Side-chain preferences at a nanobody interface with L-rhamnose mutarotase

The starting design is a nanobody modelled against a mostly helical surface of L-rhamnose mutarotase from Alphaproteobacteria, which it meets with all three CDR loops and part of its framework. All structures and changes in binding described here are computational predictions, not laboratory measurements. Residues are numbered sequentially along each chain, without an antibody numbering scheme.

Target sequence: MDLAAESATLEAYDDAHATGQTPRAVIKALHRHGIAEMEIFRAGHRLVMILHLGEEFDPAGLAESERTDPDLAAWQLRMTTLQRAPFGDGEPWPEAHAVFRLSDHLSNKEMT

Starting nanobody: QVKLEESGGGLVQAGRSLRLSCAASEHLSGFYAMGWFRQAPGKERESVAVIAAGSDGASYADSVKGRFTISRDNAKKTLYLQMNSLKPEDTAVYYCAALDVDRGLRISWGQGTQVTVSS

The two are predicted to dock like this:
């Protein structure tokens, strides 16, 4: 996903995700719907997200919560004001596939 | 394309009230969320109030809680912002926004309506 390249947008995104600044309703919804970990990395205006999904991952339940909880709706609307689809066609978080993993190239002696 | 048109802005004395309207070209149930944003001169556009498609509950900026009320009338395809106890710091251009599910989570914006609060 990309952000608008303005410095104010980059700062606003980082500030919104700083520890203690993301709304508690958002944090609870992610955890409640089986997201075990979420990491978002920024280089300039480019974002990369890594999800660690739990066995109870419930994407439909998360989507329903986003539709019915006004605090989640407000967060989503705010984030969408900062975001740009990286390929210009509406998918803010296109799925990525692995191209290289070092452990696929190591012997058992080289691992650990 | 969704069209949003704001009305009801104007010049008003502090302590008075205004009601903003946002007429949509499509049924409001087709939006993920709708809300009001505002932008004062030289400042960033900020969220004021948001309503989710699936509930009557609302989320408000701290600066307007207890003074502003967002509501909708689905039959009239209209979103409202009731602004009570207006302060000079509420002076801004107010924008209606809708998050469109059918168009890949894109925001549609109105052209804005000026609200000016004099002391």
């Amino acid at each position: 996903m990309d952000l608008a390249a303005e410095s104010a947008t980059l700062e606003a995104y980082d500030d919104a995700h700083a520890t203690g600044q993301t709304p508690r309703a958002v944090i609870k919804a992610l955890h409640r719907h089986g997201i075990a970990e979420m990491e978002i990395f920024r280089a300039g205006h480019r974002l990369v997200m890594i999800l660690h999904l739990g066995e109870e991952f419930d994407p439909a339940g998360l989507a329903e919560s986003e539709r019915t909880d006004p605090d989640l709706a407000a967060w989503q609307l705010r984030m969408t004001t900062l975001q740009r689809a990286p390929f210009g066609d509406g998918e803010p978080w296109p799925e990525a596939h692995a191209v290289f993993r070092l452990s696929d190239h190591l012997s058992n002696k080289e691992m650990t | 394309q969704v069209k949003l048109e704001e009305s009801g802005g104007g010049l008003v004395q502090a302590g008075r009230s205004l009601r903003l309207s946002c007429a949509a070209s499509e049924h409001l149930s087709g939006f993920y969320a709708m809300g009001w944003f505002r932008q004062a001169p030289g400042k960033e556009r900020e969220s004021v109030a948001v309503i989710a498609a699936g509930s009557d509950g609302a989320s408000y900026a701290d600066s307007v809680k207890g003074r502003f009320t967002i509501s909708r009338d689905n039959a009239k395809k209209t979103l409202y912002l009731q602004m009570n106890s207006l302060k000079p710091e509420d002076t801004a251009v107010y924008y209606c926004a809708a998050l469109d599910v059918d168009r890949g989570l894109r925001i549609s914006w109105g052209q804005g309506t000026q609200v000016t609060v004099s002391s």

At one end of the site, the binder's CDR2 lies along target residues R67 to D71. Binder A52 rests against T68, while G54 and S55 hydrogen-bond to the backbone of R67 and T68, respectively, and S59 bonds to D71. Nearby, binder Y32 hydrogen-bonds to target E66, and V50 covers A73, A74 and L77. Farther along the helix, binder F37, L99, I107 and W109 gather around target L77, T80 and T81. Each round modifies the template, meaning the best design so far.

Round 1 makes A52W in CDR2, and predicted affinity decreases sharply. The alanine sits against target T68, whereas the tryptophan variant cannot be placed reliably on the target. A large, rigid indole probably does not fit where CDR2 approaches the target backbone.

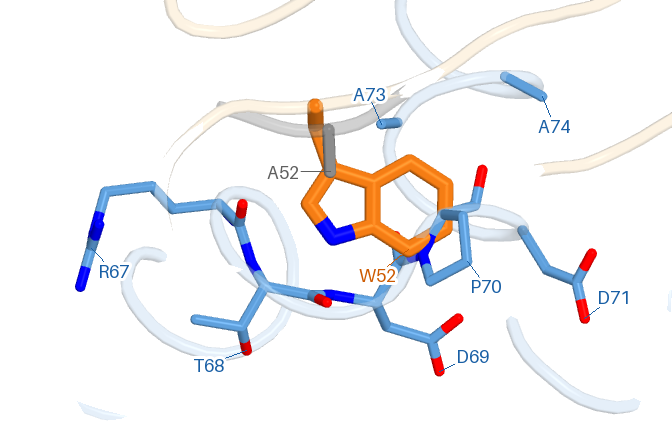
A52W laid onto the template's pose near target R67 to D71, with the old side chain gray, the new one orange and target residues blue. Throughout, dashed lines are the polar contacts of just the one model drawn; the description keeps to bonds found in a majority of the models.

Round 2 combines Y32K in CDR1 with A52H and A58V in CDR2, giving a large decrease in predicted affinity. In the template, Y32 contacts target E66 and Q76, A52 meets T68, and A58 grazes P70. No dependable binding mode emerges for the variant. A ring at position 52 may again be hard to accommodate, but the three effects cannot be separated.

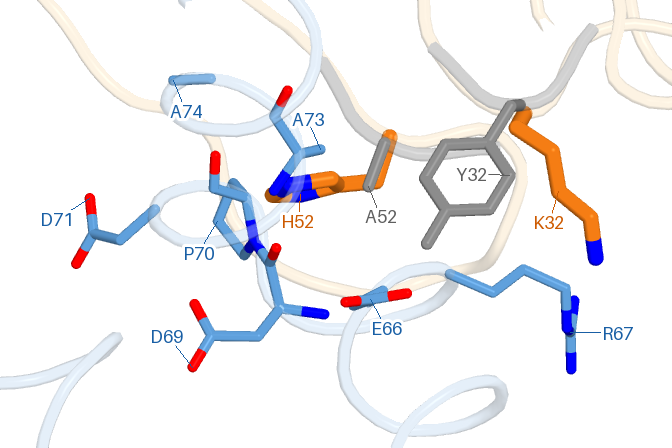
A52H and Y32K laid onto the template's pose, with target E66, R67, P70 and A73.

Round 3 introduces A52L with the CDR3 substitutions L99Y and L105P, and predicted affinity is essentially unchanged. Binder L52 reaches beyond target T68 to D69 and P70, and Y99 keeps the leucine's contacts with Q76, L77 and T80. P105 gives up a marginal contact, while binder R106 now meets target P92. The hydrogen bonds from binder G54 and S55 disappear, so added packing may offset lost backbone bonding. The starting design remains the template.

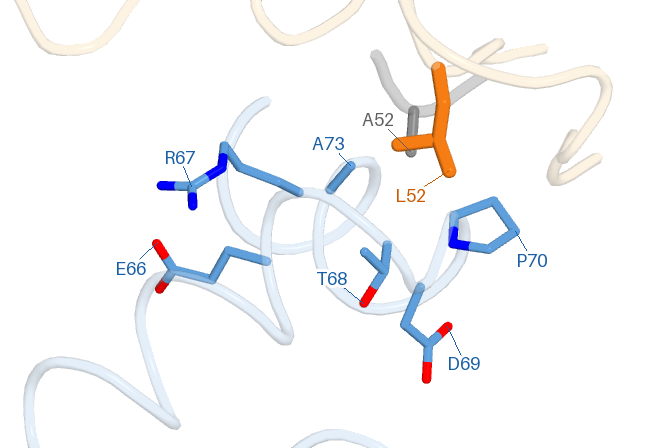
A52L beside target T68, D69 and P70.

With G57S, L99I and I107T in round 4, predicted affinity decreases. In CDR2, S57 meets target P70 more fully than glycine does, and in CDR3, I99 retains the leucine's partners. Binder T107, however, exchanges the isoleucine's packing against L77, T80 and T81 for a hydrogen bond to T80. Lost nonpolar coverage of the helix is a plausible cause, although it is not tested alone.

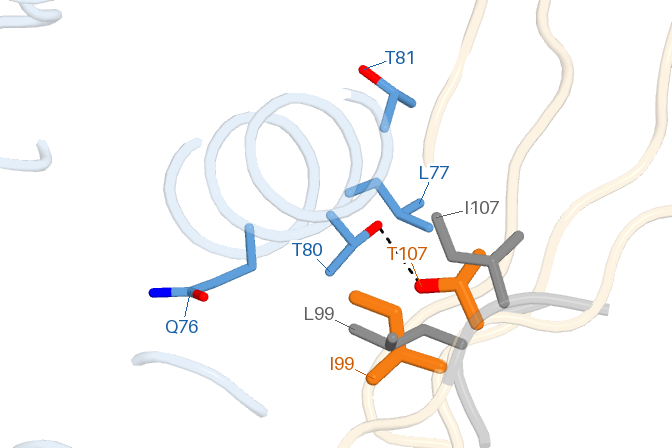
L99I and I107T against target Q76, L77, T80 and T81.

Round 5 tests L99F alone, which lowers predicted affinity. The phenylalanine still lies against target L77 and T80 but loses the leucine's contact with Q76. Its flat ring may follow this part of the helix less well, although the tyrosine in round 3 shows that an aromatic residue can keep that contact in another setting.

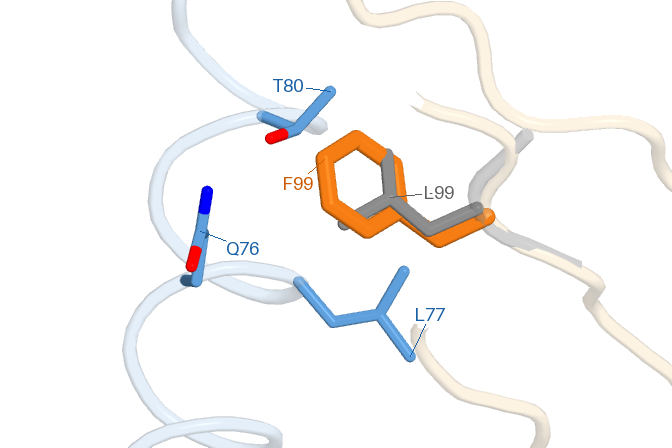
L99F beside target Q76, L77 and T80.

Round 6 alters CDR2 with V50M, A52Q and A58L, and predicted affinity falls steeply. The original residues face target A73, A74 and L77, then T68, and the edge of P70, respectively. The variant's placement is too uncertain to assign new contacts. All three side chains grow, which may crowd a closely fitting surface.

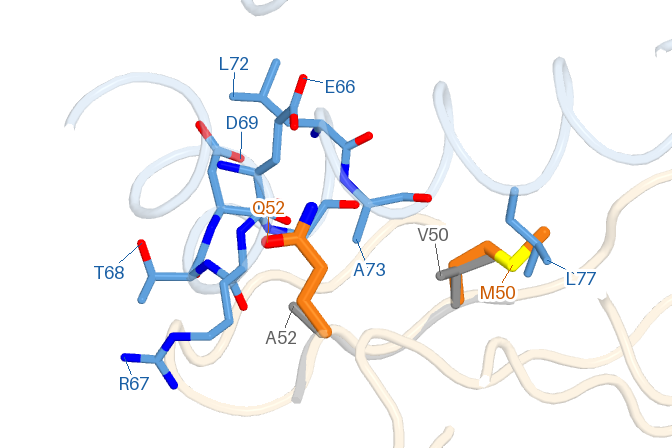
V50M and A52Q laid onto the template's pose near target T68, P70, A73 and L77.

In round 7, G30S in CDR1 leaves predicted affinity about the same. Neither glycine nor serine makes a persistent contact with the target, consistent with a position outside the interface, and the substitution is not retained.

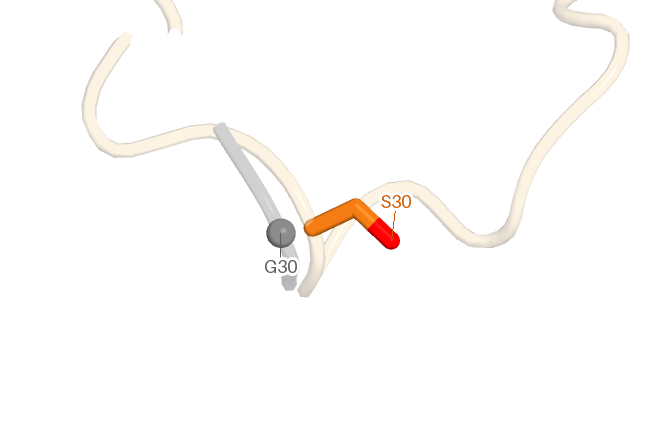
G30S, with no target residue close enough to be drawn.

Round 8 makes S55D in CDR2, and predicted affinity decreases. Aspartate still touches target T68 but loses the serine's hydrogen bond to its backbone. A hydroxyl can donate a hydrogen bond and a charged carboxylate cannot, which suggests that this position needs a donor.

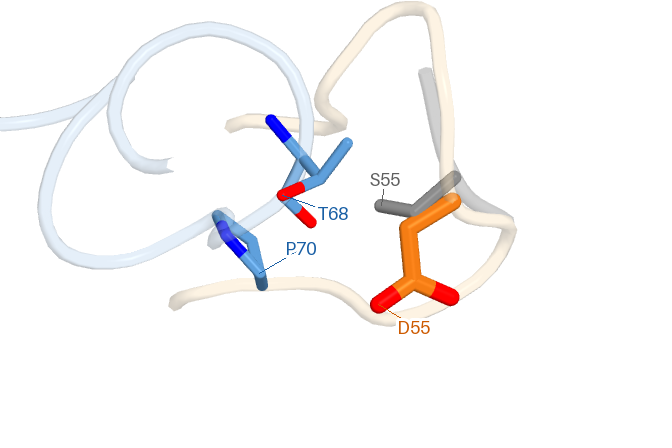
S55D next to target T68 and P70.

Round 9 brings together F31L, G54A and L99Q, one in each CDR, and predicted affinity increases. Binder residue 31 has no stable contact before or after. A54 preserves the backbone hydrogen bond with target R67 and, now carrying a methyl group, adds packing against R67 and T68. Q99 stays against L77 but trades the leucine's packing with Q76 and T80 for a hydrogen bond to T80, a natural partner for an amide. Either new interaction could contribute, and all three substitutions pass into the template.

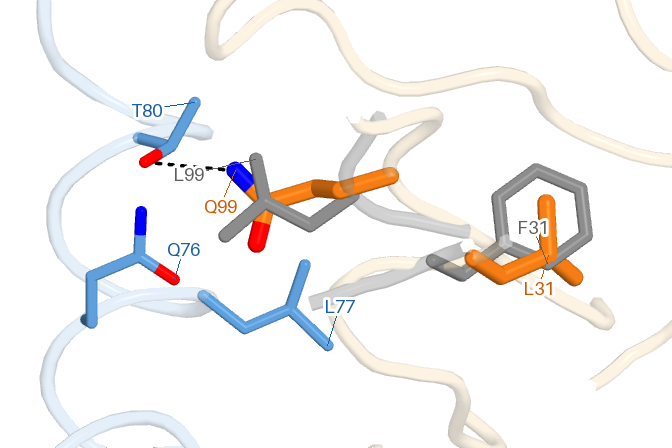
L99Q and F31L, with target Q76, L77 and T80.

S55T, in round 10, produces no appreciable change in predicted affinity. Threonine keeps both the contact with target T68 and the bond to its backbone, supporting the idea that a donor matters here. Binder L105 also picks up target M1, without evident benefit, and the template keeps serine.

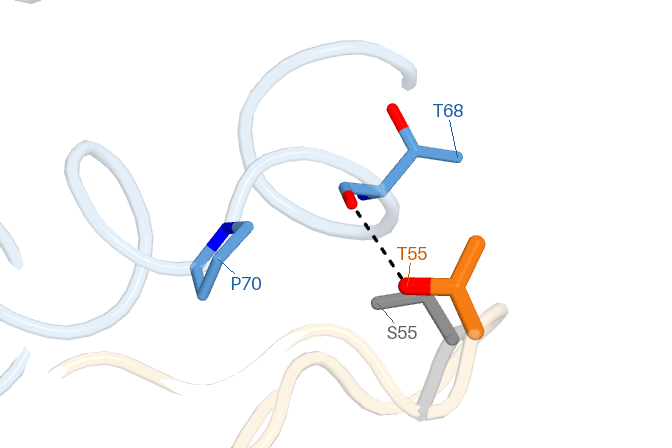
S55T next to target T68 and P70.

Round 11 makes Y32F in CDR1, and predicted affinity holds steady. Removing the hydroxyl removes the hydrogen bond to target E66, but the ring remains against R67 and Q76 and now packs with E66 as well. The ring thus appears more important than that bond. Tyrosine stays in the template.

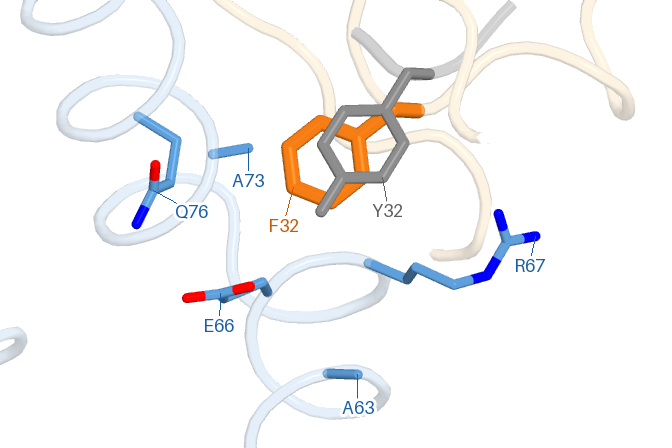
Y32F among target E66, R67, A73 and Q76.

Round 12 introduces A52D, and predicted affinity decreases greatly. The template's alanine lies against target T68 and P70, and the aspartate variant finds no convincing arrangement on the target. Because the similarly sized leucine is tolerated in round 3, the likelier problem is the cost of burying a charge.

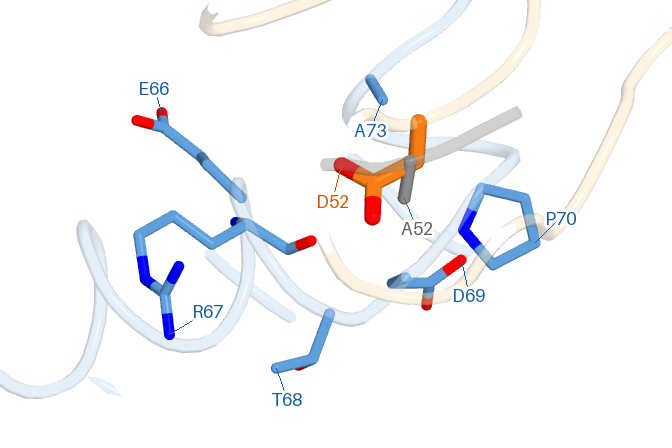
A52D near target T68, D69 and P70.

In round 13, D100Y in CDR3 increases predicted affinity. Neither residue has a lasting contact with the target. Elsewhere, binder Y32 shifts its hydrogen bond to the backbone of target E66, A52 loses contact with T68, and A54 loses its backbone bond with R67. These changes do not explain the gain, which may arise indirectly from the loop's shape or charge. D100Y is carried forward.

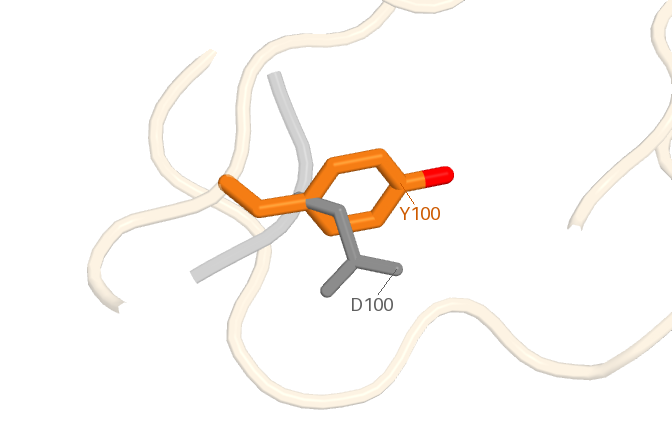
D100Y, with no target residue close enough to be drawn.

Round 14 combines Y32R and G35I in CDR1 with I107R in CDR3, and a large decrease in predicted affinity follows. In the template, Y32 lies among target E66, R67, A73 and Q76, G35 skims L77, and I107 covers L77, T80 and T81. The variant yields no trustworthy complex. Placing charges at two packing positions could be responsible, as could adding bulk where glycine has no side chain.

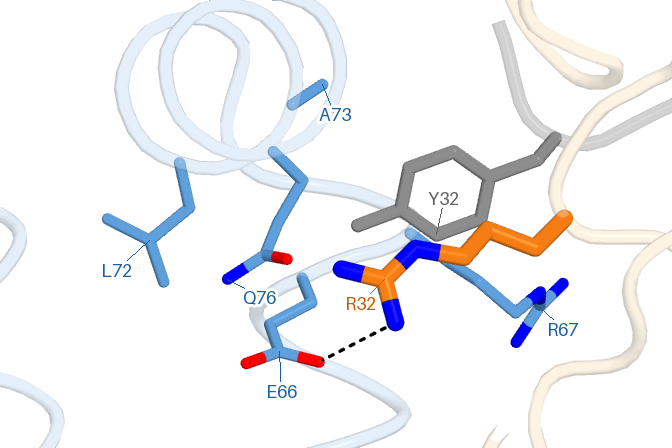
Y32R with target E66, R67, A73 and Q76.

With G30S, A33F and Q99L in round 15, predicted affinity drops sharply. Binder G30 has no regular partner, A33 just reaches target A73, and Q99 makes a hydrogen bond to T80 that leucine cannot form. The new contacts cannot be assigned with confidence. Since G30S alone is neutral earlier and the starting design accommodates L99, crowding by F33 in CDR1 is the leading, though unproven, explanation.

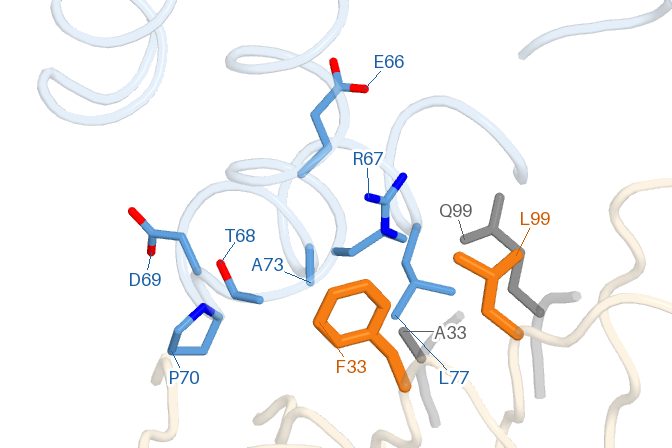
A33F and Q99L, with target residues including A73 and L77.

Round 16 changes CDR3 through Q99A, G104P and R106Y, and predicted affinity increases. A99 gives up the bond to target T80 and only brushes L77. P104 settles against target P92, replacing the glycine's glancing contacts with T80 and G90, while Y106 lightly touches T80 where arginine has no steady partner. In CDR2, A52 gains packing with R67 and T68, and A53 forms a backbone bond with R67, although binder Y32 loses its contacts with E66. Proline may stiffen CDR3, and a smaller residue 99 may let the binder reseat, but neither effect is isolated. All three substitutions enter the template.

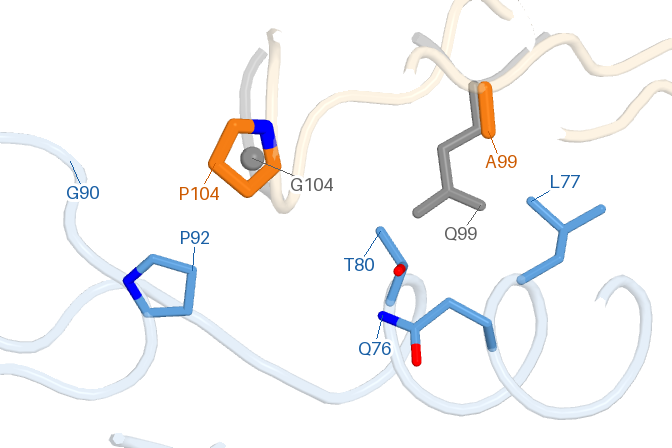
Q99A and G104P with target L77, T80, G90 and P92.

Round 17 makes S55N, P104L and L105K, and predicted affinity decreases. Binder N55, also a donor, preserves the serine's interactions with target T68, while L104 contacts G90 in place of P92. The template's L105 nestles among target M1, Q83, R84, A85 and P92, but lysine leaves this patch to form a salt bridge with E66 and touch Q76. Binder L31 gains a backbone hydrogen bond to R67 and Y32 regains E66, whereas A52 loses R67 and I107 loses T81. The new polar interactions apparently fail to repay the lost packing, and the template is kept.

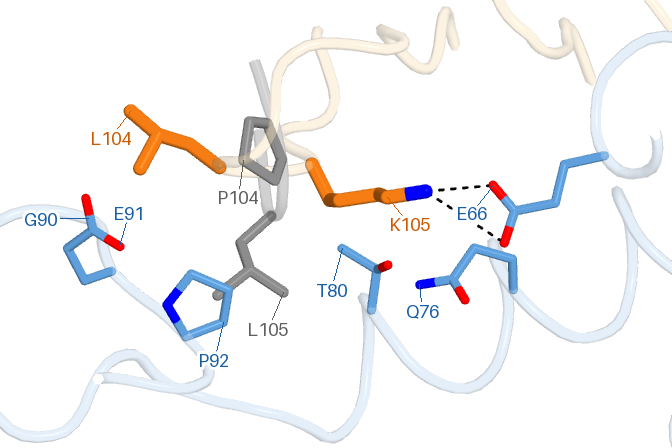
L105K and P104L, with the template laid onto the new pose, near target E66, Q76, G90 and P92.

The best design overall comes from round 16. It differs from the start by F31L, G54A, L99A, D100Y, G104P and R106Y, has much higher predicted affinity, and forms a confidently modelled interface.

Final nanobody: QVKLEESGGGLVQAGRSLRLSCAASEHLSGLYAMGWFRQAPGKERESVAVIAAASDGASYADSVKGRFTISRDNAKKTLYLQMNSLKPEDTAVYYCAAAYVDRPLYISWGQGTQVTVSS

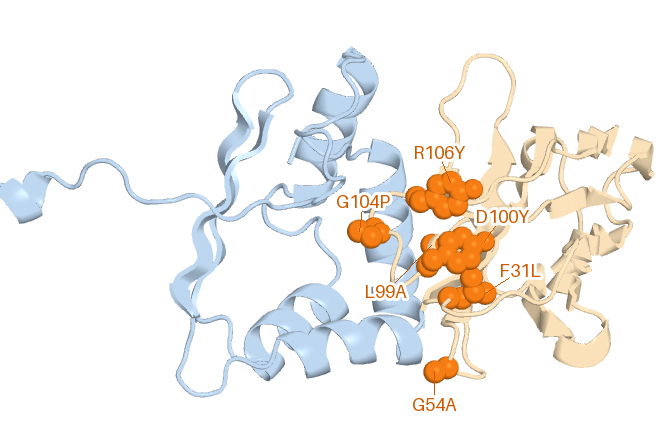
The whole final complex, with the target pale blue, the binder pale orange and side chains that differ from the start as orange spheres.

The predictions favor a binder that holds a compact CDR2 against target R67 to D71. Binder A53 and A54 pair with the backbone of R67, and S59 bonds to D71. Position 55 is best served by a small donor, serine or threonine, for the backbone of T68. Position 52 suits alanine and tolerates leucine in one combination, while position 32 accepts either tyrosine or phenylalanine against R67 and Q76.

Along the target helix from A73 to T81, the models favor nonpolar coverage by binder F37, V50, I107 and W109. They also favor extending that packing to the target's loops, with binder P104 against P92 and L105 in the adjoining patch. Position 99 needs no large hydrophobic group, since glutamine and alanine both occur in improved combinations, and tyrosine is preferred to aspartate at 100 despite making no steady contact. The clearest choices to avoid are tryptophan or aspartate at 52, aspartate at 55 and phenylalanine at 99. With less certainty, because the substitutions come in groups, the predictions also disfavor added bulk at 33, 35 and 50, positive charge at 32, and polar or charged replacements for L105 and I107.